Minibinder edits against a bacterial toxin 35 domain

The starting design is a 66-residue helical minibinder that rests its first and third helices, and the loop after the first, against a bacterial toxin 35 domain-containing protein from Bacillota. All structures and binding outcomes here are computational estimates, and none has been measured.

Target: MYQQSVNDSDEDKPEDDSKETNKTLLLEQSQIYKELDNLSSNKIKHIIEGSKGSDHQWKKLVPNKNWNDIQRIIAEVMETGGDVPYKNTASKVKIINDELVQVVYAKMPNGRIRIGDAWVK

Starting binder: QLTLEAVENLVEFESGADVSPEERREYAKLARRLYERLKDLGLTEDEVADIVEAAVDRLMGELDAQ

Here is the predicted structure of the unmutated complex.
Amino acid sequence: MYQQSVNDSDEDKPEDDSKETNKTLLLEQSQIYKELDNLSSNKIKHIIEGSKGSDHQWKKLVPNKNWNDIQRIIAEVMETGGDVPYKNTASKVKIINDELVQVVYAKMPNGRIRIGDAWVK
Amino acid sequence: QLTLEAVENLVEFESGADVSPEERREYAKLARRLYERLKDLGLTEDEVADIVEAAVDRLMGELDAQ
Repeated sequence: MYQQSVNDSDEDKPEDDSKETNKTLLLEQSQIYKELDNLSSNKIKHIIEGSKGSDHQWKKLVPNKNWNDIQRIIAEVMETGGDVPYKNTASKVKIINDELVQVVYAKMPNGRIRIGDAWVK
Repeated sequence: QLTLEAVENLVEFESGADVSPEERREYAKLARRLYERLKDLGLTEDEVADIVEAAVDRLMGELDAQ
């Protein structure tokens, strides 16, 4: 789990990039939870269940498909996952408990990150 | 200047991956209608994204009810 705060006063050497990276990740994590809290009930249902043609397979990681636990996984993938292009936008991917998770997102011109979809492969 | 393609991409993003062919047709119609209504309003990309999100949410709920 990533730490919530970073103080830059203790870093003085090439580790400044490390502190700046950690601060940036903490700010992005806070923003991701805000965006997840703003999702509509229809979008949440789609993320959890998928569509008529596609099961999102969250049972593999979250047996009861509880949204709070799925949110936590989405935020972890957004924070520490690897970047993979997705159609006309972007995604983050990460292996969690031997399952591949992908989160589709867009970074808006104003810096806002919007969550588009997420699933277990 | 807002384009139809930009609206189509936002609708696709908001509707989610792997929708059925029938659902895809309904979202394509929505994108065309939204583009015609929004194209001359001078909106920012972020404002358009918010409007598209709300419209897609409404259609998503309607399609789920079928």

On the binder's helix 1, Phe13 lies against target strand residues Val104 to Ala106 and Arg114 to Gly116. On helix 3, the binder's Asp50 and Glu53 form salt bridges with the target's Arg114. Each step edits the best design so far, called the parent.

The first step is F13M+V19A+K39R+M60W. Phe13 covers the target's strands, Val19 grazes target Ser51, Lys39 makes no lasting contact, and Met60 meets target Asn42 and His46. Following these edits, the binder is predicted to bind more weakly, so the parent stays. Met13 reaches only target Thr89, Ala106 and Gly116, while Trp60 adds target Lys43. Losing the broad aromatic ring at 13 may be the cost, though no edit is isolated.

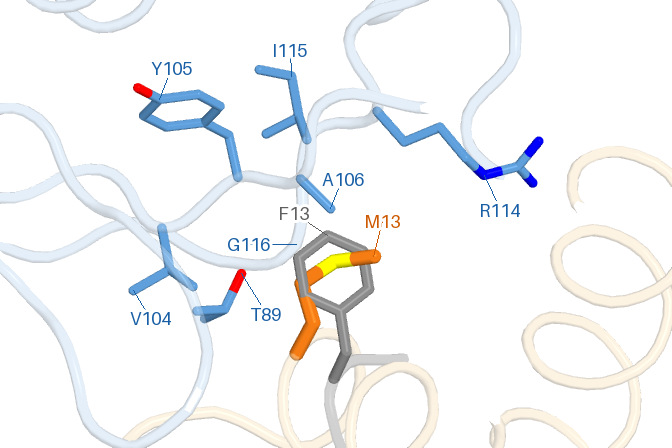
F13M among target residues including Val104, Ala106 and Arg114, with the old side chain gray, the new one orange and the target blue. These views use one predicted model apiece and draw its polar contacts as dashes; the text goes by what most predictions agree on, which may be fewer bonds.

Next, R37Q changes a helix 2 arginine that has no stable contact with the target. Predicted binding holds, and the parent is unchanged. Gln37 also stays clear of the target, which probably explains the indifference.

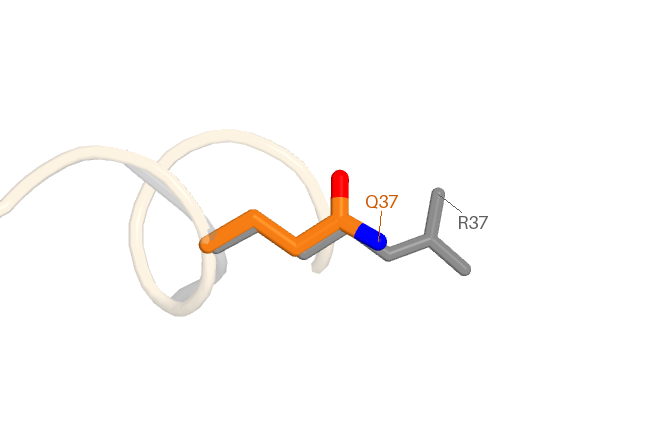
R37Q, with no target residue near enough to draw.

S15T replaces a helix 1 serine that brushes target His46. This variant is a weaker predicted binder than the parent and is dropped. Thr15 gains a backbone hydrogen bond with His46, so the contacts do not explain the loss.

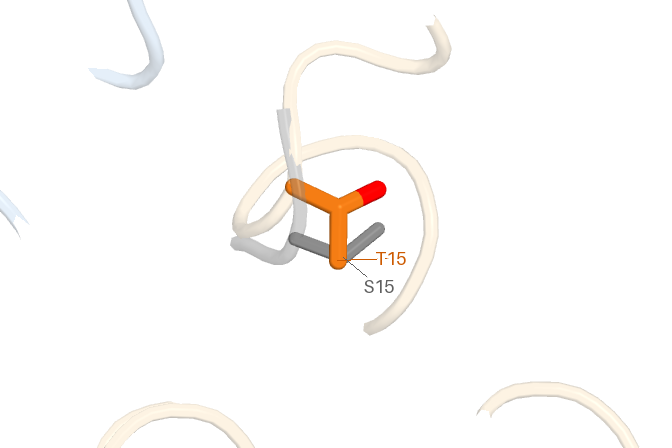
S15T, with no target residue near enough to draw.

In N9S+F13Y+S15F+D64E, the outgoing Asn9 hydrogen-bonds to target Asn88, Phe13 covers the strands, and Ser15 and Asp64 skim target His46 and Lys45 respectively. The binder bearing these edits is expected to engage far less tightly and is discarded. It cannot be placed reliably on the target, so its contacts are unknown and no single edit can be blamed.

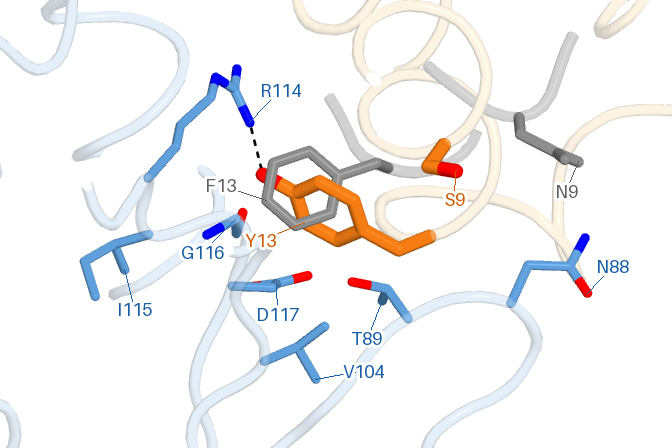
F13Y and N9S, with target residues including Asn88, Val104 and Arg114.

D50W replaces the aspartate that bridges target Arg112 and Arg114. Introduced into the parent, it produces a large predicted loss in binding and is not kept. Trp50 finds no lasting contact, and the binder's Asp57 loses a hydrogen bond to target Asn42. A bulky ring seems a poor substitute for small polar oxygens facing two arginines.

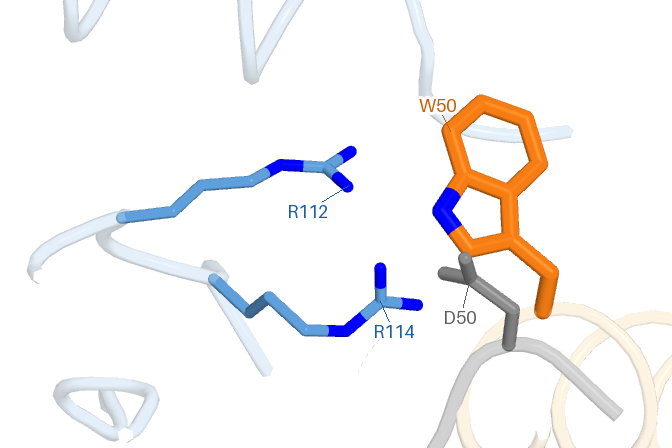
D50W with target Arg112 and Arg114.

E45D shortens a helix 3 glutamate that leans on target Met108 and Pro109. Following this edit, modelled binding is weaker, and the parent stands. Asp45 touches only Pro109, and the binder's Asp46 loses its packing against target Asn110. The shorter chain probably offers less hydrocarbon to a nonpolar patch while still carrying a charge.

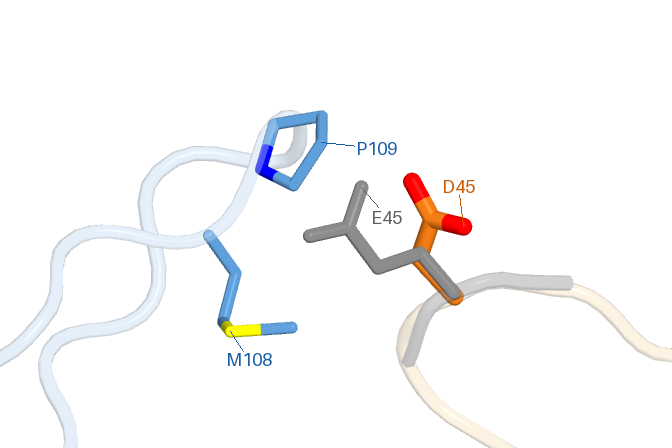
E45D with target Met108 and Pro109.

E45V replaces that same glutamate beside target Met108 and Pro109. Predicted binding improves, and this variant becomes the parent. Val45 rests against Pro109 and, like aspartate, gives up close contact with Met108. The likely difference is chemical, since an uncharged hydrocarbon side chain suits the proline ring better than an acid does.

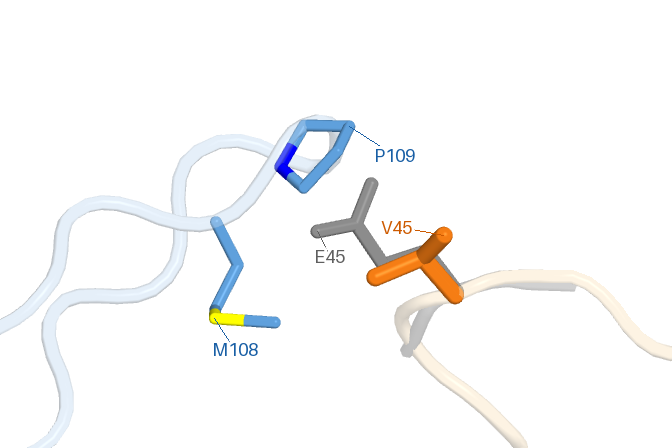
E45V with target Met108 and Pro109.

N9S+E23S+D46E+D50K alters Asn9 at target Asn88, Glu23 just within reach of target Ser51, Asp46 hydrogen-bonded to target Asn110, and Asp50 at the arginine pair. Set against the parent, the variant is a much weaker predicted binder and is dropped. Ser9 and Glu46 retain hydrogen bonds to their partners, though Glu46 misses the Asn110 backbone. Ser23 and Lys50 hold no contacts. Placing a positive lysine opposite two arginines is the likeliest problem, but it is not tested alone.

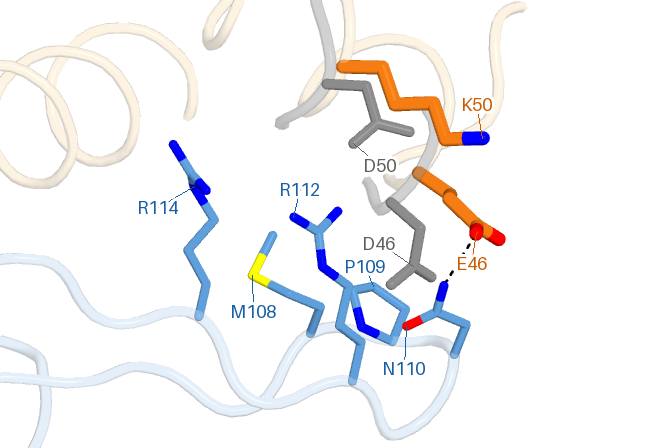
D46E and D50K, with target residues including Asn110, Arg112 and Arg114.

F13V+S15T+A17S+A49T changes Phe13 on the strands, Ser15 near target His46, Ala17 and Ala49. Ala17 touches target Trp119 and makes a backbone hydrogen bond with target Asp117, while Ala49 lies against target Arg114. The resulting binder is predicted to engage far less tightly, and the parent remains. No dependable bound arrangement emerges. S15T is already unfavorable alone, and shrinking Phe13 may add to the damage.

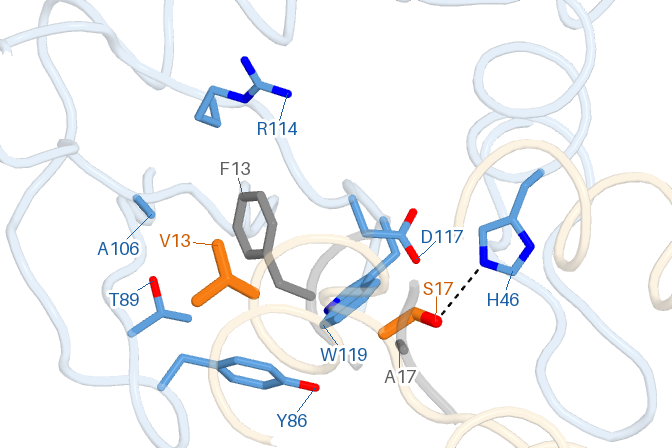
F13V and A17S, with target residues including Ala106, Asp117 and Trp119.

A17Y enlarges the loop alanine beside target Asp117 and Trp119. Introduced into the parent, it produces a predicted gain in binding and is carried forward. Tyr17 trades those contacts for the target's Tyr86 to Thr89 loop and Val104, with a hydrogen bond to Asn88. The binder's Glu12 loses its salt bridge to target Lys87. The large ring, with its polar tip, apparently more than compensates by covering surface that alanine cannot reach.

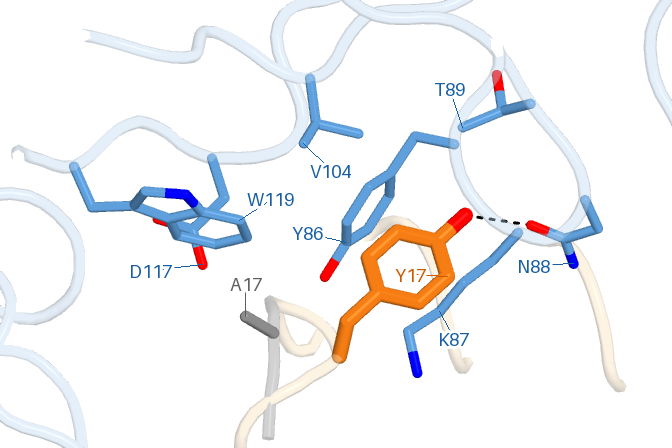
A17Y, with target residues including Tyr86, Lys87, Asn88 and Val104.

In A6D+L41K+V45I+R58E, only Val45 starts with any regular contact, lightly touching target Met108 and Pro109. Following these edits, the binder is predicted to bind more strongly and becomes the parent. Ile45 settles against Pro109, while Asp6, Lys41 and Glu58 stay off the interface. The larger nonpolar side chain may help, as may the altered surface charge, but their effects cannot be separated.

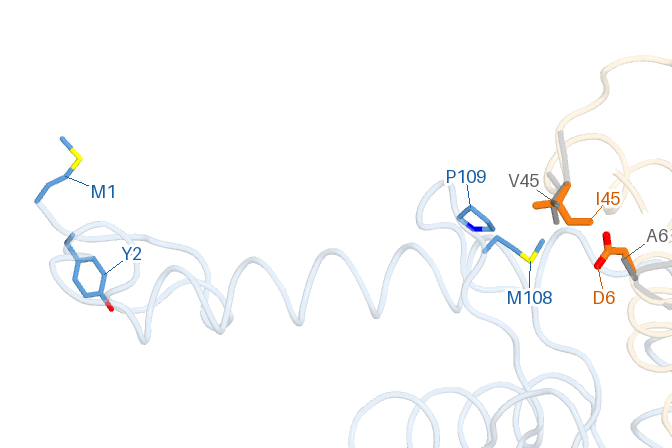
V45I and A6D, with target Met1, Tyr2, Met108 and Pro109.

E23L replaces a helix 2 glutamate on the fringe of target Ser51 and Lys52. Computed binding holds, so the parent is retained. Leu23 makes no lasting contact, and the binder's Met60 slips off target His46. Position 23 seems too peripheral to matter much.

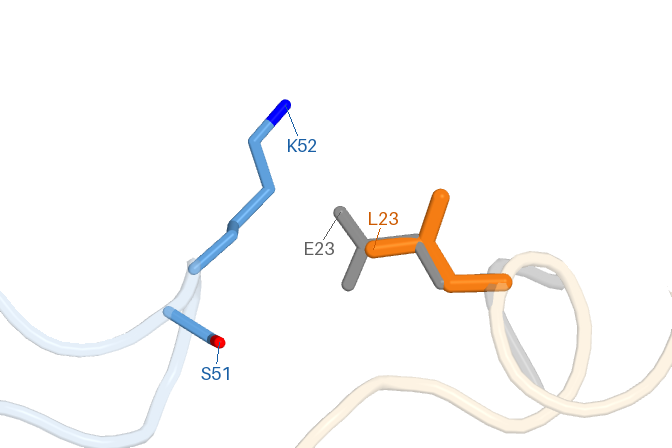
E23L with target Ser51 and Lys52.

E12D shortens a glutamate that now only grazes target Lys87 and Asn88. The variant is predicted to be roughly equivalent to the parent and is not adopted. Asp12 falls out of contact, probably at little cost because the salt bridge is already gone.

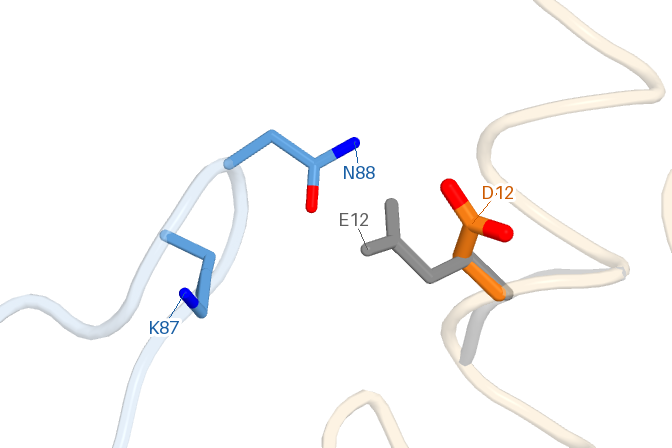
E12D with target Lys87 and Asn88.

D57N neutralizes a helix 3 aspartate that hydrogen-bonds to target Ser40 and Asn42. The binder bearing it is expected to engage about as tightly as the parent, which stays. Asn57 preserves those bonds and nestles against both residues, suggesting that this site needs hydrogen bonding more than charge.

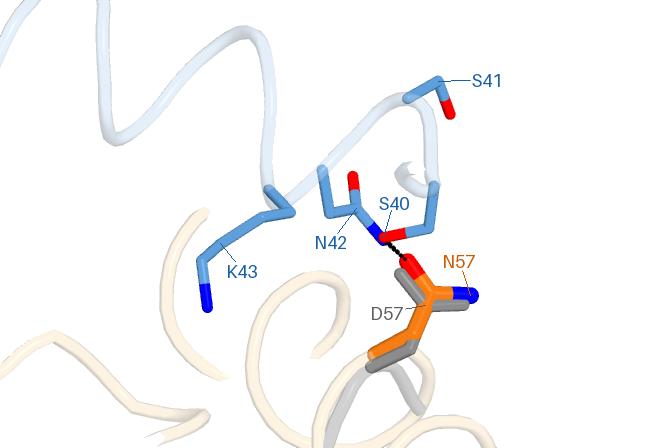
D57N with target Ser40, Ser41, Asn42 and Lys43.

D50N neutralizes the aspartate paired with target Arg112 and Arg114. It produces no clear change in predicted binding, and the parent is kept. Asn50 hydrogen-bonds to both arginines in place of the salt bridges. Alongside the tryptophan and lysine variants, this suggests that a compact hydrogen-bond acceptor matters more here than a full negative charge.

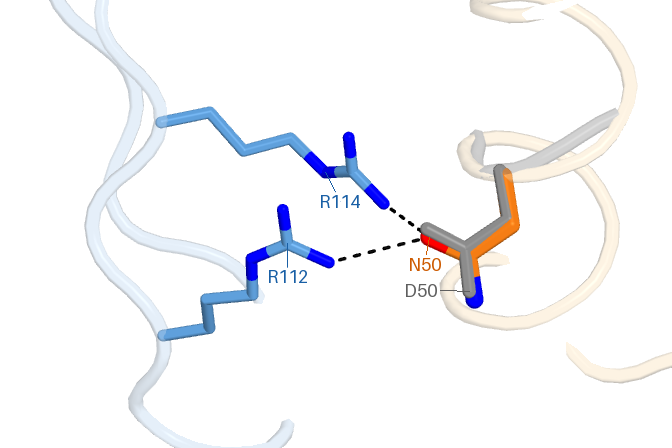
D50N with target Arg112 and Arg114.

E14F+V19A+I45E+M60W changes Glu14, salt-bridged to target Lys43, along with Val19 near target Ser51, Ile45 on target Pro109, and Met60 at target Asn42 and His46. Following these edits, predicted binding is far weaker, and the parent stands. Phe14 keeps a backbone hydrogen bond to Lys43 and meets target Arg114, but the salt bridge is lost. Glu45 still touches Pro109, and Trp60 adds Lys43. The binder's Asp46 shifts from target Asn110 toward the arginines. Removing the acid at 14 and restoring one at 45 plausibly both hurt, though their shares are unknown.

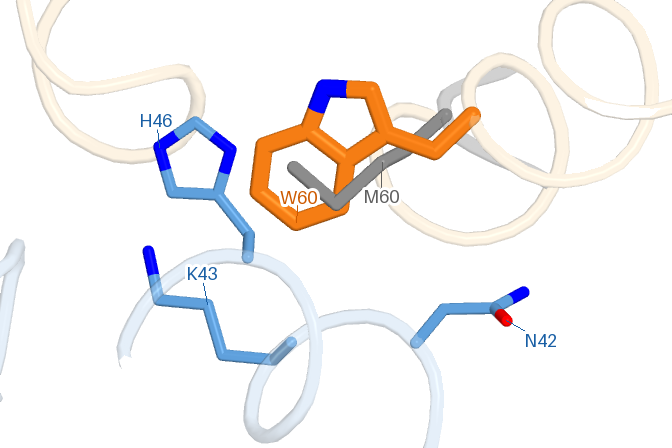
M60W with target Asn42, Lys43 and His46.

The best design overall carries A6D+A17Y+L41K+E45I+R58E. Its predicted binding is far better than that of the start, and its interface is modelled with confidence.

Final binder: QLTLEDVENLVEFESGYDVSPEERREYAKLARRLYERLKDKGLTIDEVADIVEAAVDELMGELDAQ

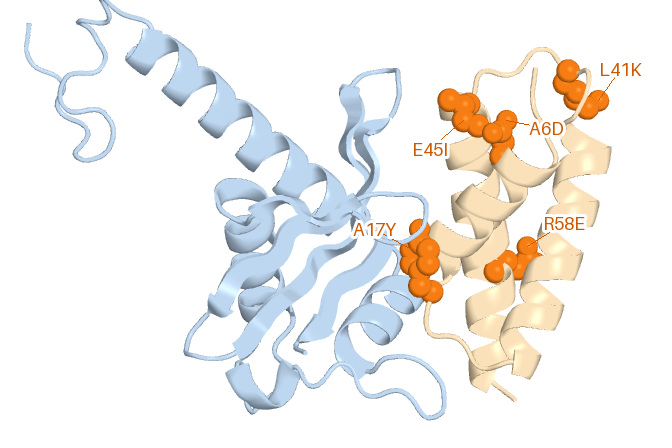
The final complex, with the target pale blue, the binder pale orange and the side chains that differ from the start as orange spheres.

Against this target, the predictions favor tyrosine at binder position 17, reaching the target's Tyr86 to Asn88 loop, and a branched nonpolar residue at 45, against target Pro109. They favor aspartate or asparagine both at 50, facing target Arg112 and Arg114, and at 57, facing target Ser40 and Asn42. Phe13 on the strands and Glu14 at target Lys43 look worth keeping, although they are only ever changed alongside other edits. The binder's Asn9, Asp18, Asp46 and Glu53 supply further polar contacts, and Ala49 and Met60 add packing. Binder positions 12, 23 and 37 tolerate the edits tried. The predictions argue against tryptophan and probably lysine at 50, an acid at 45, and threonine at 15.